# Fitting a nanobody to the helices of a DUF309 protein

The site on this DUF309 domain-containing protein, from a Deltaproteobacteria bacterium, posed a problem of mixed chemistry. Its helices presented hydrophobic side chains among acids and bases, so a binder had to cover nonpolar surface without stranding a charge.

Target sequence: MAAARFPTGFGAAVRRFNAGEFFEAHEGFEELLDEVEGDDRWNLLVALIQVAVGYHKLTSDHPGAARMLRLGAEKLAAFPPIAWGVAVERLRRRIAEDLAALETGGAVGPWPAGAPPRIELVKGGPAAGAG

Starting nanobody: QVQLVESGGGLVQAGGTLKLSCAASGSRLMIIAMAWYRQAPGKQRELVASITWASSTEYADSVKGRFTISKDNAENTLYLRMNSLKPEDTAVYYCKAEILGRFSFVDYWGQGTQVTVSS

Backbone model:
């Protein structure tokens, strides 16, 4: 299985996101944008940036988290369930759950399911820069 | 920096058709949504139509059924096709791009293009 190709540093940004360090994750994704300019990997990175910013806003109770997450999820819907080794559909489902919780309740905790959101990477043979 | 350049404005007879374009350029164009606004003499600037990157659209009631917003994500270009134009559509039309900044959206505006509809 051919491994997806993202610039060096993508794995580190994902690990930041999965550790709940959403601000740092978005910075890591932004640093990679120039290296993927002009293709759909760029658009996926932008969607991940939107999602990271959205969750950062959510943890700071900032108005606008829901809109950021919704627009990020809309962008992710343009991709297959797994795109360049990223489990896009799983992330979209989690965002939908969090958005639904925000729409139905006032005092929704930052993690309605009791666990933070994750960007899951799907392994498939050796990949350059895989961590 | 982001630059927005509108084109396609001009003078057209009532009932006519016009197509506006807005080309966005710059580095790291993390476009969230784009929109057309217009401002007629003596009036406040008003939303005409908006479109998200994923193509969700919104239209002002006064233009529904006559105007169509569209985009080309590969070229970062926004369009407005205006059919059945009326004198009351006369205005300066502005392109707006909503760009993802550090913690919030940042709005960028074009310089505007004049649309004049003669009776």
């Amino acid at each position: 299985m051919a491994a997806a190709r993202f610039p060096t540093g993508f794995g580190a940004a994902v690990r930041r996101f999965n550790a709940g360090e959403f601000f740092e994750a978005h910075e890591g994704f932004e640093e990679l944008l120039d290296e993927v300019e002009g293709d759909d990997r760029w658009n996926l990175l932008v969607a991940l940036i939107q999602v990271a910013v959205g969750y950062h806003k959510l943890t700071s109770d900032h108005p606008g988290a829901a809109r950021m997450l919704r627009l990020g999820a809309e962008k992710l819907a343009a991709f297959p369930p797994i795109a360049w080794g990223v489990a896009v559909e799983r992330l979209r489902r989690r965002i939908a759950e969090d958005l639904a919780a925000l729409e139905t309740g006032g005092a929704v905790g930052p993690w309605p399911a009791g666990a933070p959101p994750r960007i899951e990477l799907v392994k498939g043979g050796p990949a350059a820069g895989a961590g | 920096q982001v630059q927005l350049v509108e084109s396609g404005g001009g003078l057209v007879q009532a009932g006519g058709t016009l197509k506006l374009s807005c080309a966005a350029s710059g580095s790291r164009l993390m476009i969230i949504a784009m929109a057309w606004y217009r401002q007629a003499p003596g009036k406040q600037r008003e939303l005409v139509a908006s479109i998200t990157w994923a193509s969700s659209t919104e239209y002002a009631d006064s233009v529904k059924g006559r105007f169509t917003i569209s985009k080309d994500n590969a070229e970062n270009t926004l369009y407005l096709r205006m059919n059945s134009l009326k004198p009351e559509d006369t205005a300066v039309y502005y392109c707006k791009a909503e760009i993802l900044g550090r913690f919030s959206f940042v709005d960028y505006w074009g310089q505007g293009t004049q649309v004049t509809v003669s009776s």

All structures and outcomes here were computed, and none was tested by experiment. Residues are numbered sequentially along each chain, without an antibody numbering scheme. Each design was made from, and compared with, the best one so far, called the parent sequence.

## Design 1

With R28I and F105L, the modelled interface deteriorated sharply. In the parent, CDR1 Arg28 had bound the target's Glu30 through a salt bridge and a backbone hydrogen bond, neither possible for an isoleucine side chain. CDR3 Phe105 had rested on target Met68. The variant had no reliable pose, and the blame could not be divided.

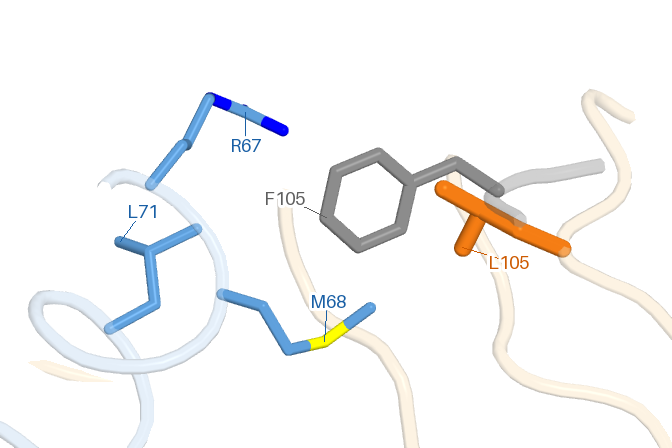
F105L overlaid on the parent's pose near target Arg67, Met68 and Leu71, with the old side chain gray, the new one orange and target residues blue. The close-ups each come from a single predicted structure, whose polar contacts are dashed; the description keeps to bonds found in a majority of the models.

## Design 2

L29W with S56N was strongly disfavored by the calculation. CDR1 Leu29 had only grazed target Trp42, and CDR2 Ser56 target Glu74. Such marginal contacts did not explain why the variant could not be placed with confidence.

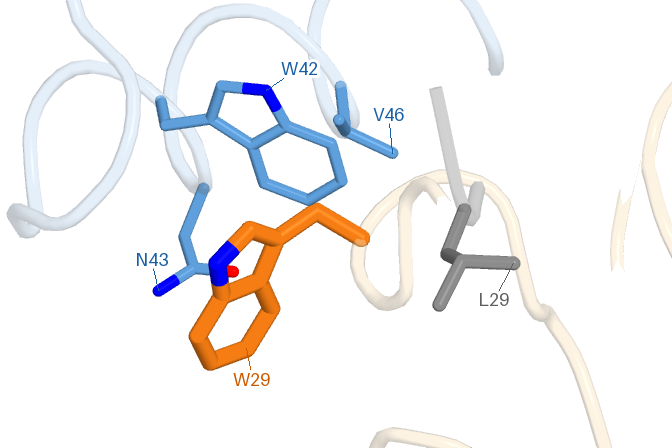
L29W overlaid on the parent's pose near target Trp42, Asn43 and Val46.

## Design 3

The pair L29E and F103V was predicted to bind much worse, with no dependable pose. CDR3 Phe103 had lain against target Phe23 and His56, its backbone hydrogen-bonded to Lys57. Valine may have been too short for that patch, while Glu29 would have brought a charge near target Trp42.

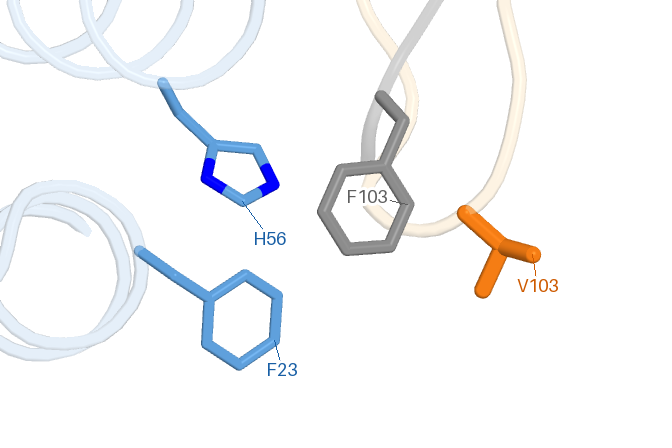
F103V overlaid on the parent's pose near target Phe23 and His56.

## Design 4

S104E and F105L improved the modelled interface, and both entered the parent sequence. CDR3 Ser104 had scarcely reached target Lys57, whereas the longer, acidic Glu104 formed a salt bridge with it, a plausible source of the gain. Leu105 kept the contact with target Met68, suggesting that R28I had been the problem in design 1. Nearby, binder Phe103 gained target Val53 and binder Leu100 lost Ile49.

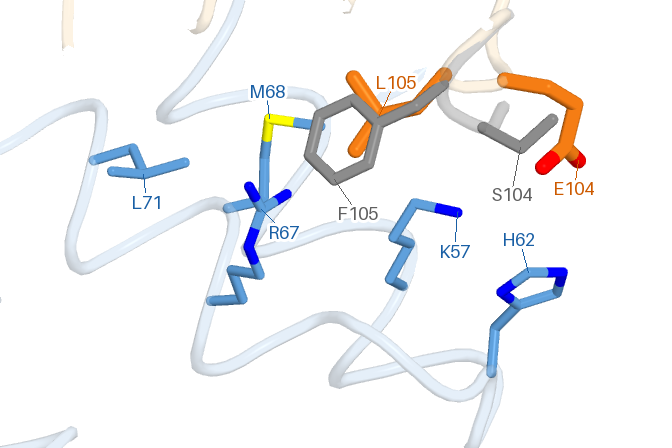
F105L and S104E with target Lys57, His62, Arg67, Met68 and Leu71.

## Design 5

The calculation strongly favored I32A with F103L, and both were carried forward. Leu103 covered the same target residues as phenylalanine (Phe23, His26, Val53 and His56) and restored the backbone hydrogen bond to Lys57, absent in the parent. In CDR1, Ala32 kept target Leu71 but gave up Gln50. Binder Met30 gained target Trp42, and binder Leu100 gained Met68. The smaller side chains may have let the loops settle better, though neither was tested alone.

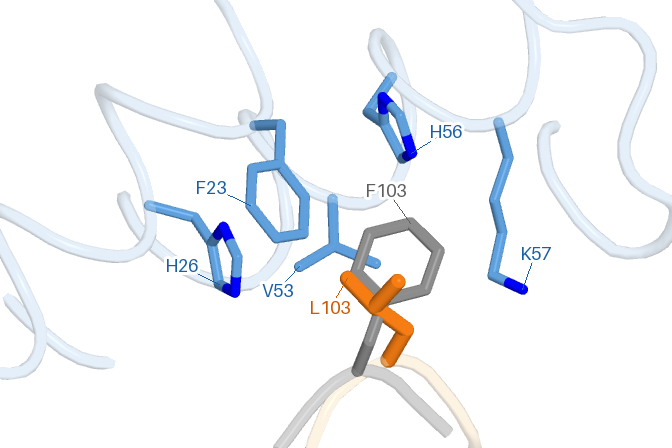
F103L with target Phe23, His26, Val53, His56 and Lys57.

## Design 6

W53R and R102H gave a far poorer predicted binder, with no convincing pose. CDR2 Trp53 had spread its ring over target Asn43, Lys75 and Ala78, and arginine there would have set one positive charge beside another. The second substitution removed Arg102, the CDR3 salt-bridge partner of target Glu27.

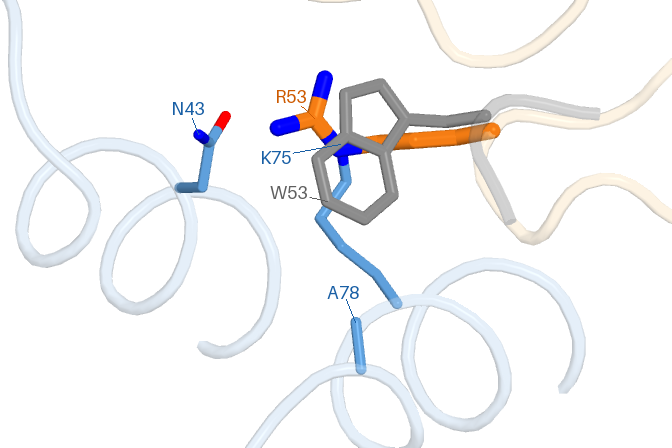
W53R overlaid on the parent's pose near target Asn43, Lys75 and Ala78.

## Design 7

A32V with L100Y was predicted to bind worse. In CDR3, Tyr100 kept leucine's contact with target Met68, added Ile49 and Val53, and hydrogen-bonded to Glu30. Val32 still met target Leu71, but CDR2 Thr52 no longer did. The added bulk may have gained contacts locally at the cost of fit elsewhere.

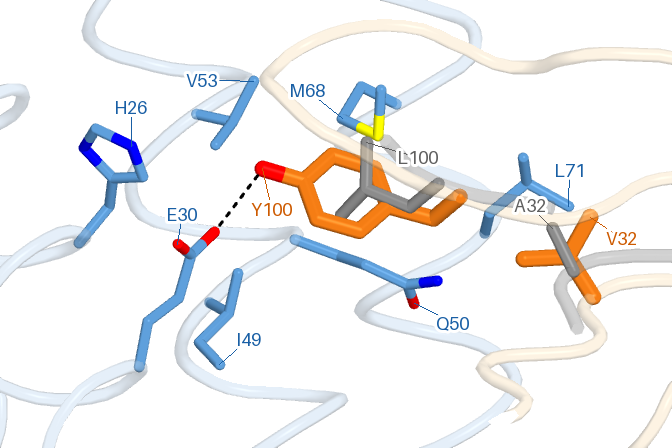
L100Y and A32V with target His26, Glu30, Ile49, Gln50, Val53, Met68 and Leu71.

## Design 8

The modelled interface deteriorated greatly with A54S and L103E. Glu103 retained target Phe23 and the backbone bond to Lys57 but lost His26, Val53 and His56, as might be expected of a carboxylate on a largely nonpolar patch. CDR2 Ser54 only brushed target Glu74, against which alanine had packed, and binder Thr52 shifted from Leu71 to Glu74.

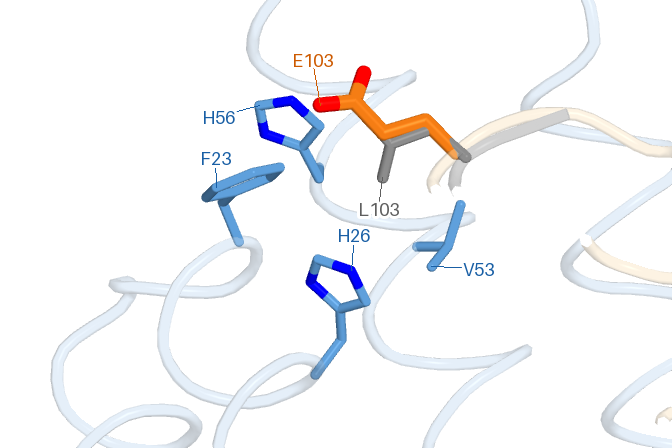
L103E with target Phe23, His26, Val53 and His56.

## Design 9

R28K and L103H were disfavored. Arg28 had been bonded to the backbone of target Glu30 and, in this parent, salt-bridged to Asp34. Lys28 did neither and lay against Trp42, suggesting that the branched guanidinium group mattered beyond its charge. His103 kept target Phe23 and His26 but lost Val53, His56 and the bond to Lys57.

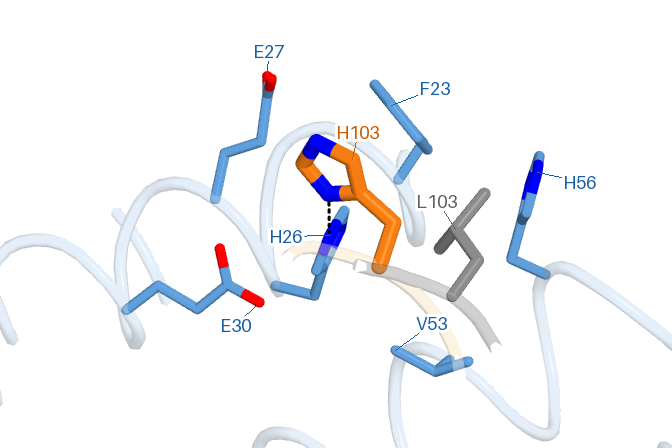
L103H with target Phe23, His26, Glu27, Glu30, Val53 and His56.

## Design 10

Predicted binding fell steeply with R28S and L105G, and the pose became uncertain. Serine was too short to replace arginine's links to target Glu30 and Asp34, and glycine left no side chain to cover target Met68. Either loss could have been responsible.

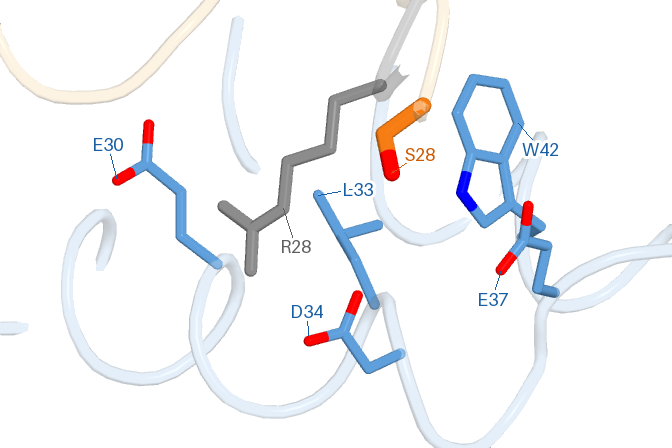
R28S with target Glu30, Leu33, Asp34, Glu37 and Trp42.

## Design 11

L100F with L105I was heavily disfavored. Both leucines had rested on target Met68; Phe100 added Ile49 and Val53, and Ile105 added Arg67 and Leu71. Yet binder Thr52 lost both target Leu71 and its hydrogen bond to Glu74, and binder Trp53 lost Ala78. As in design 7, an aromatic ring at position 100 accompanied a loosening of CDR2.

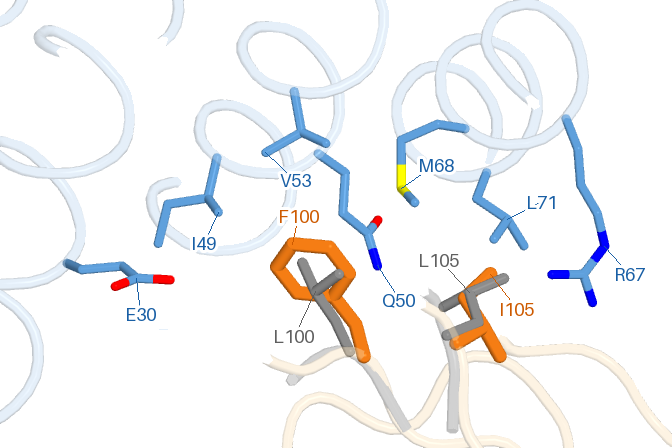
L100F and L105I with target Glu30, Ile49, Gln50, Val53, Arg67, Met68 and Leu71.

## Design 12

R28A and A33E made the modelled interface much worse. CDR1 Glu33 formed a salt bridge with target Arg67, which alanine had hardly touched, but Ala28 gave up target Glu30 and Asp34 and merely skimmed Trp42. The new ion pair apparently could not compensate, perhaps because binder Glu98 already paired with Arg67.

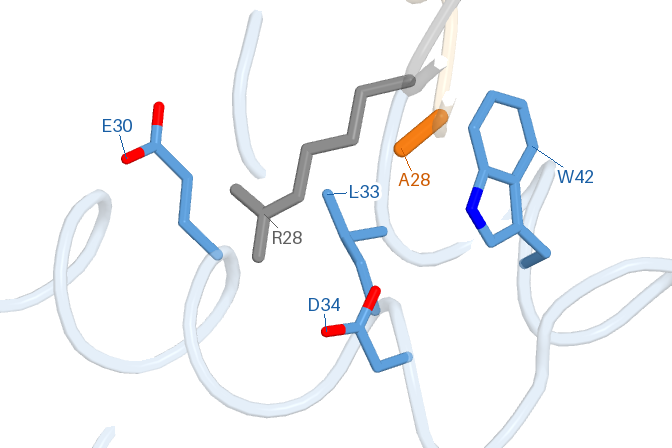
R28A with target Glu30, Leu33, Asp34 and Trp42.

## Design 13

R28G with L29Y was also predicted to bind far worse. Gly28 made no lasting contact in place of arginine's bonds to target Glu30 and Asp34. Tyr29, like leucine, stayed at the fringe of target Trp42, so its ring offered little in return.

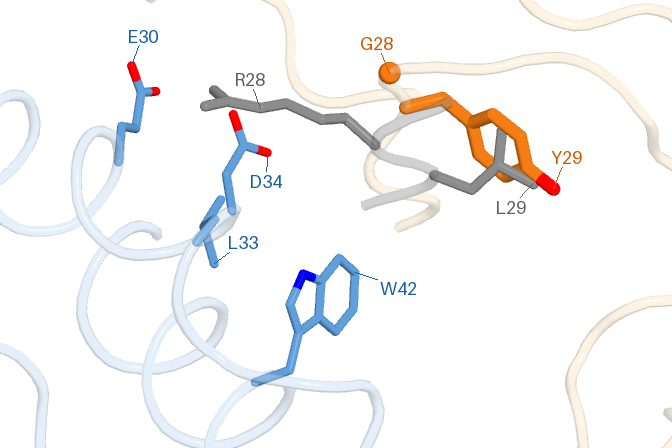
R28G and L29Y with target Glu30, Leu33, Asp34 and Trp42.

## Design 14

G101R and R102G were favored, and both joined the parent sequence. In CDR3, Gly101 had lightly touched target Glu30, while Arg101 found no stable partner. Gly102 gave up the salt bridge to target Glu27 and only brushed His26, Glu30 and Val53. Binder Leu100 gained target Gln50, and binder Leu103 lost His26. These contacts did not explain the gain; moving the glycine may have eased the loop's turn.

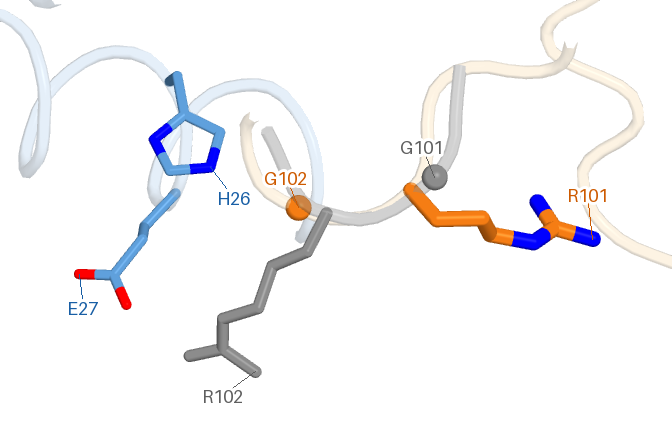
R102G and G101R with target His26 and Glu27.

## Design 15

With T52N and L103R, the modelled interface deteriorated markedly. Asn52 kept the hydrogen bond to target Glu74 but, lacking threonine's methyl group, lost Leu71. Arg103 hydrogen-bonded to target His56 and kept the backbone bond to Lys57, but no longer packed against Phe23, Val53 or His56. Both substitutions sacrificed nonpolar contact, a likely cost.

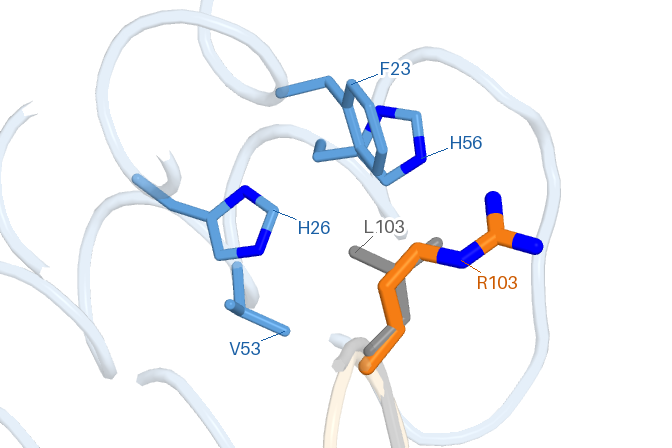
L103R with target Phe23, His26, Val53 and His56.

## Design 16

The calculation strongly disfavored A54N with G102L. Asn54 stayed against target Glu74 and added a hydrogen bond to its backbone, but binder Thr52 lost both Leu71 and its own bond to Glu74. Leu102 found no consistent contact and may have restricted a turn that glycine allowed.

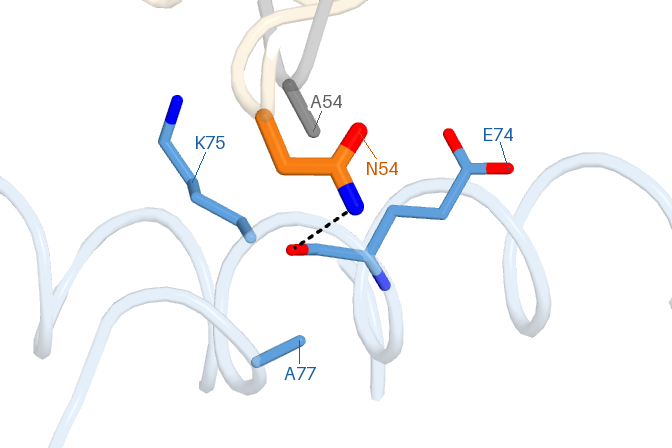
A54N with target Glu74, Lys75 and Ala77.

## Design 17

A54T and G102F were predicted to bind much worse. Thr54 packed against target Glu74 as alanine had, and Phe102 engaged nothing steadily. Despite a few new contacts elsewhere, binder Met30, Thr52 and Trp53 lost target Trp42, Leu71 and Ala78, respectively. Crowding at position 54 or a stiffer CDR3 could have caused that shift.

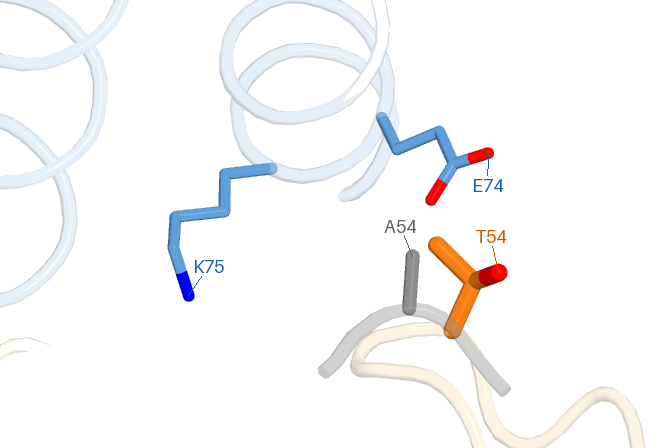
A54T with target Glu74 and Lys75.

## The best design and what the target wanted

Design 14 was the best overall, with a confidently modelled interface and far better predicted binding than the start. It carried I32A, G101R, R102G, F103L, S104E and F105L.

Final nanobody: QVQLVESGGGLVQAGGTLKLSCAASGSRLMIAAMAWYRQAPGKQRELVASITWASSTEYADSVKGRFTISKDNAENTLYLRMNSLKPEDTAVYYCKAEILRGLELVDYWGQGTQVTVSS

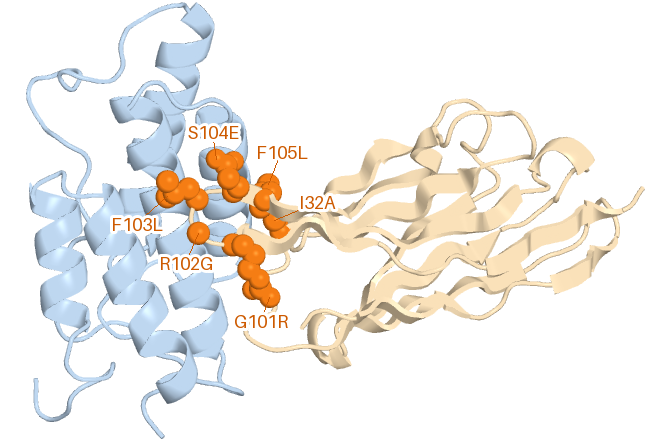
The final complex, with the target pale blue, the binder pale orange and the side chains that differ from the start as orange spheres.

The predictions favored a nonpolar center built from moderately sized side chains. Binder Leu103 covered target Phe23, Val53 and His56, Leu100 and Leu105 shared Met68, and Met30 lay across Leu33, Trp42, Val46 and Ile49. In CDR2, Thr52 linked target Leu71 and Glu74, Ser56 hydrogen-bonded to Glu74, and the broad ring of Trp53 covered Asn43, Lys75 and Ala78.

Around that center, the models favored matched charges: binder Arg28 to target Asp34 and the Glu30 backbone, Glu98 to Arg67, and Glu104 to Lys57, with a hydrogen bond to His62. Small residues appeared to suit binder positions 32, 54 and 102.

Because substitutions came in pairs, each preference remained an inference. The calculation disfavored every design that replaced Arg28 or Leu29, put valine or a polar or charged residue at 103, placed an aromatic ring at 100, or enlarged Ala54. Extra contacts were a poor guide, especially when they came at the expense of CDR2's hold on target Leu71.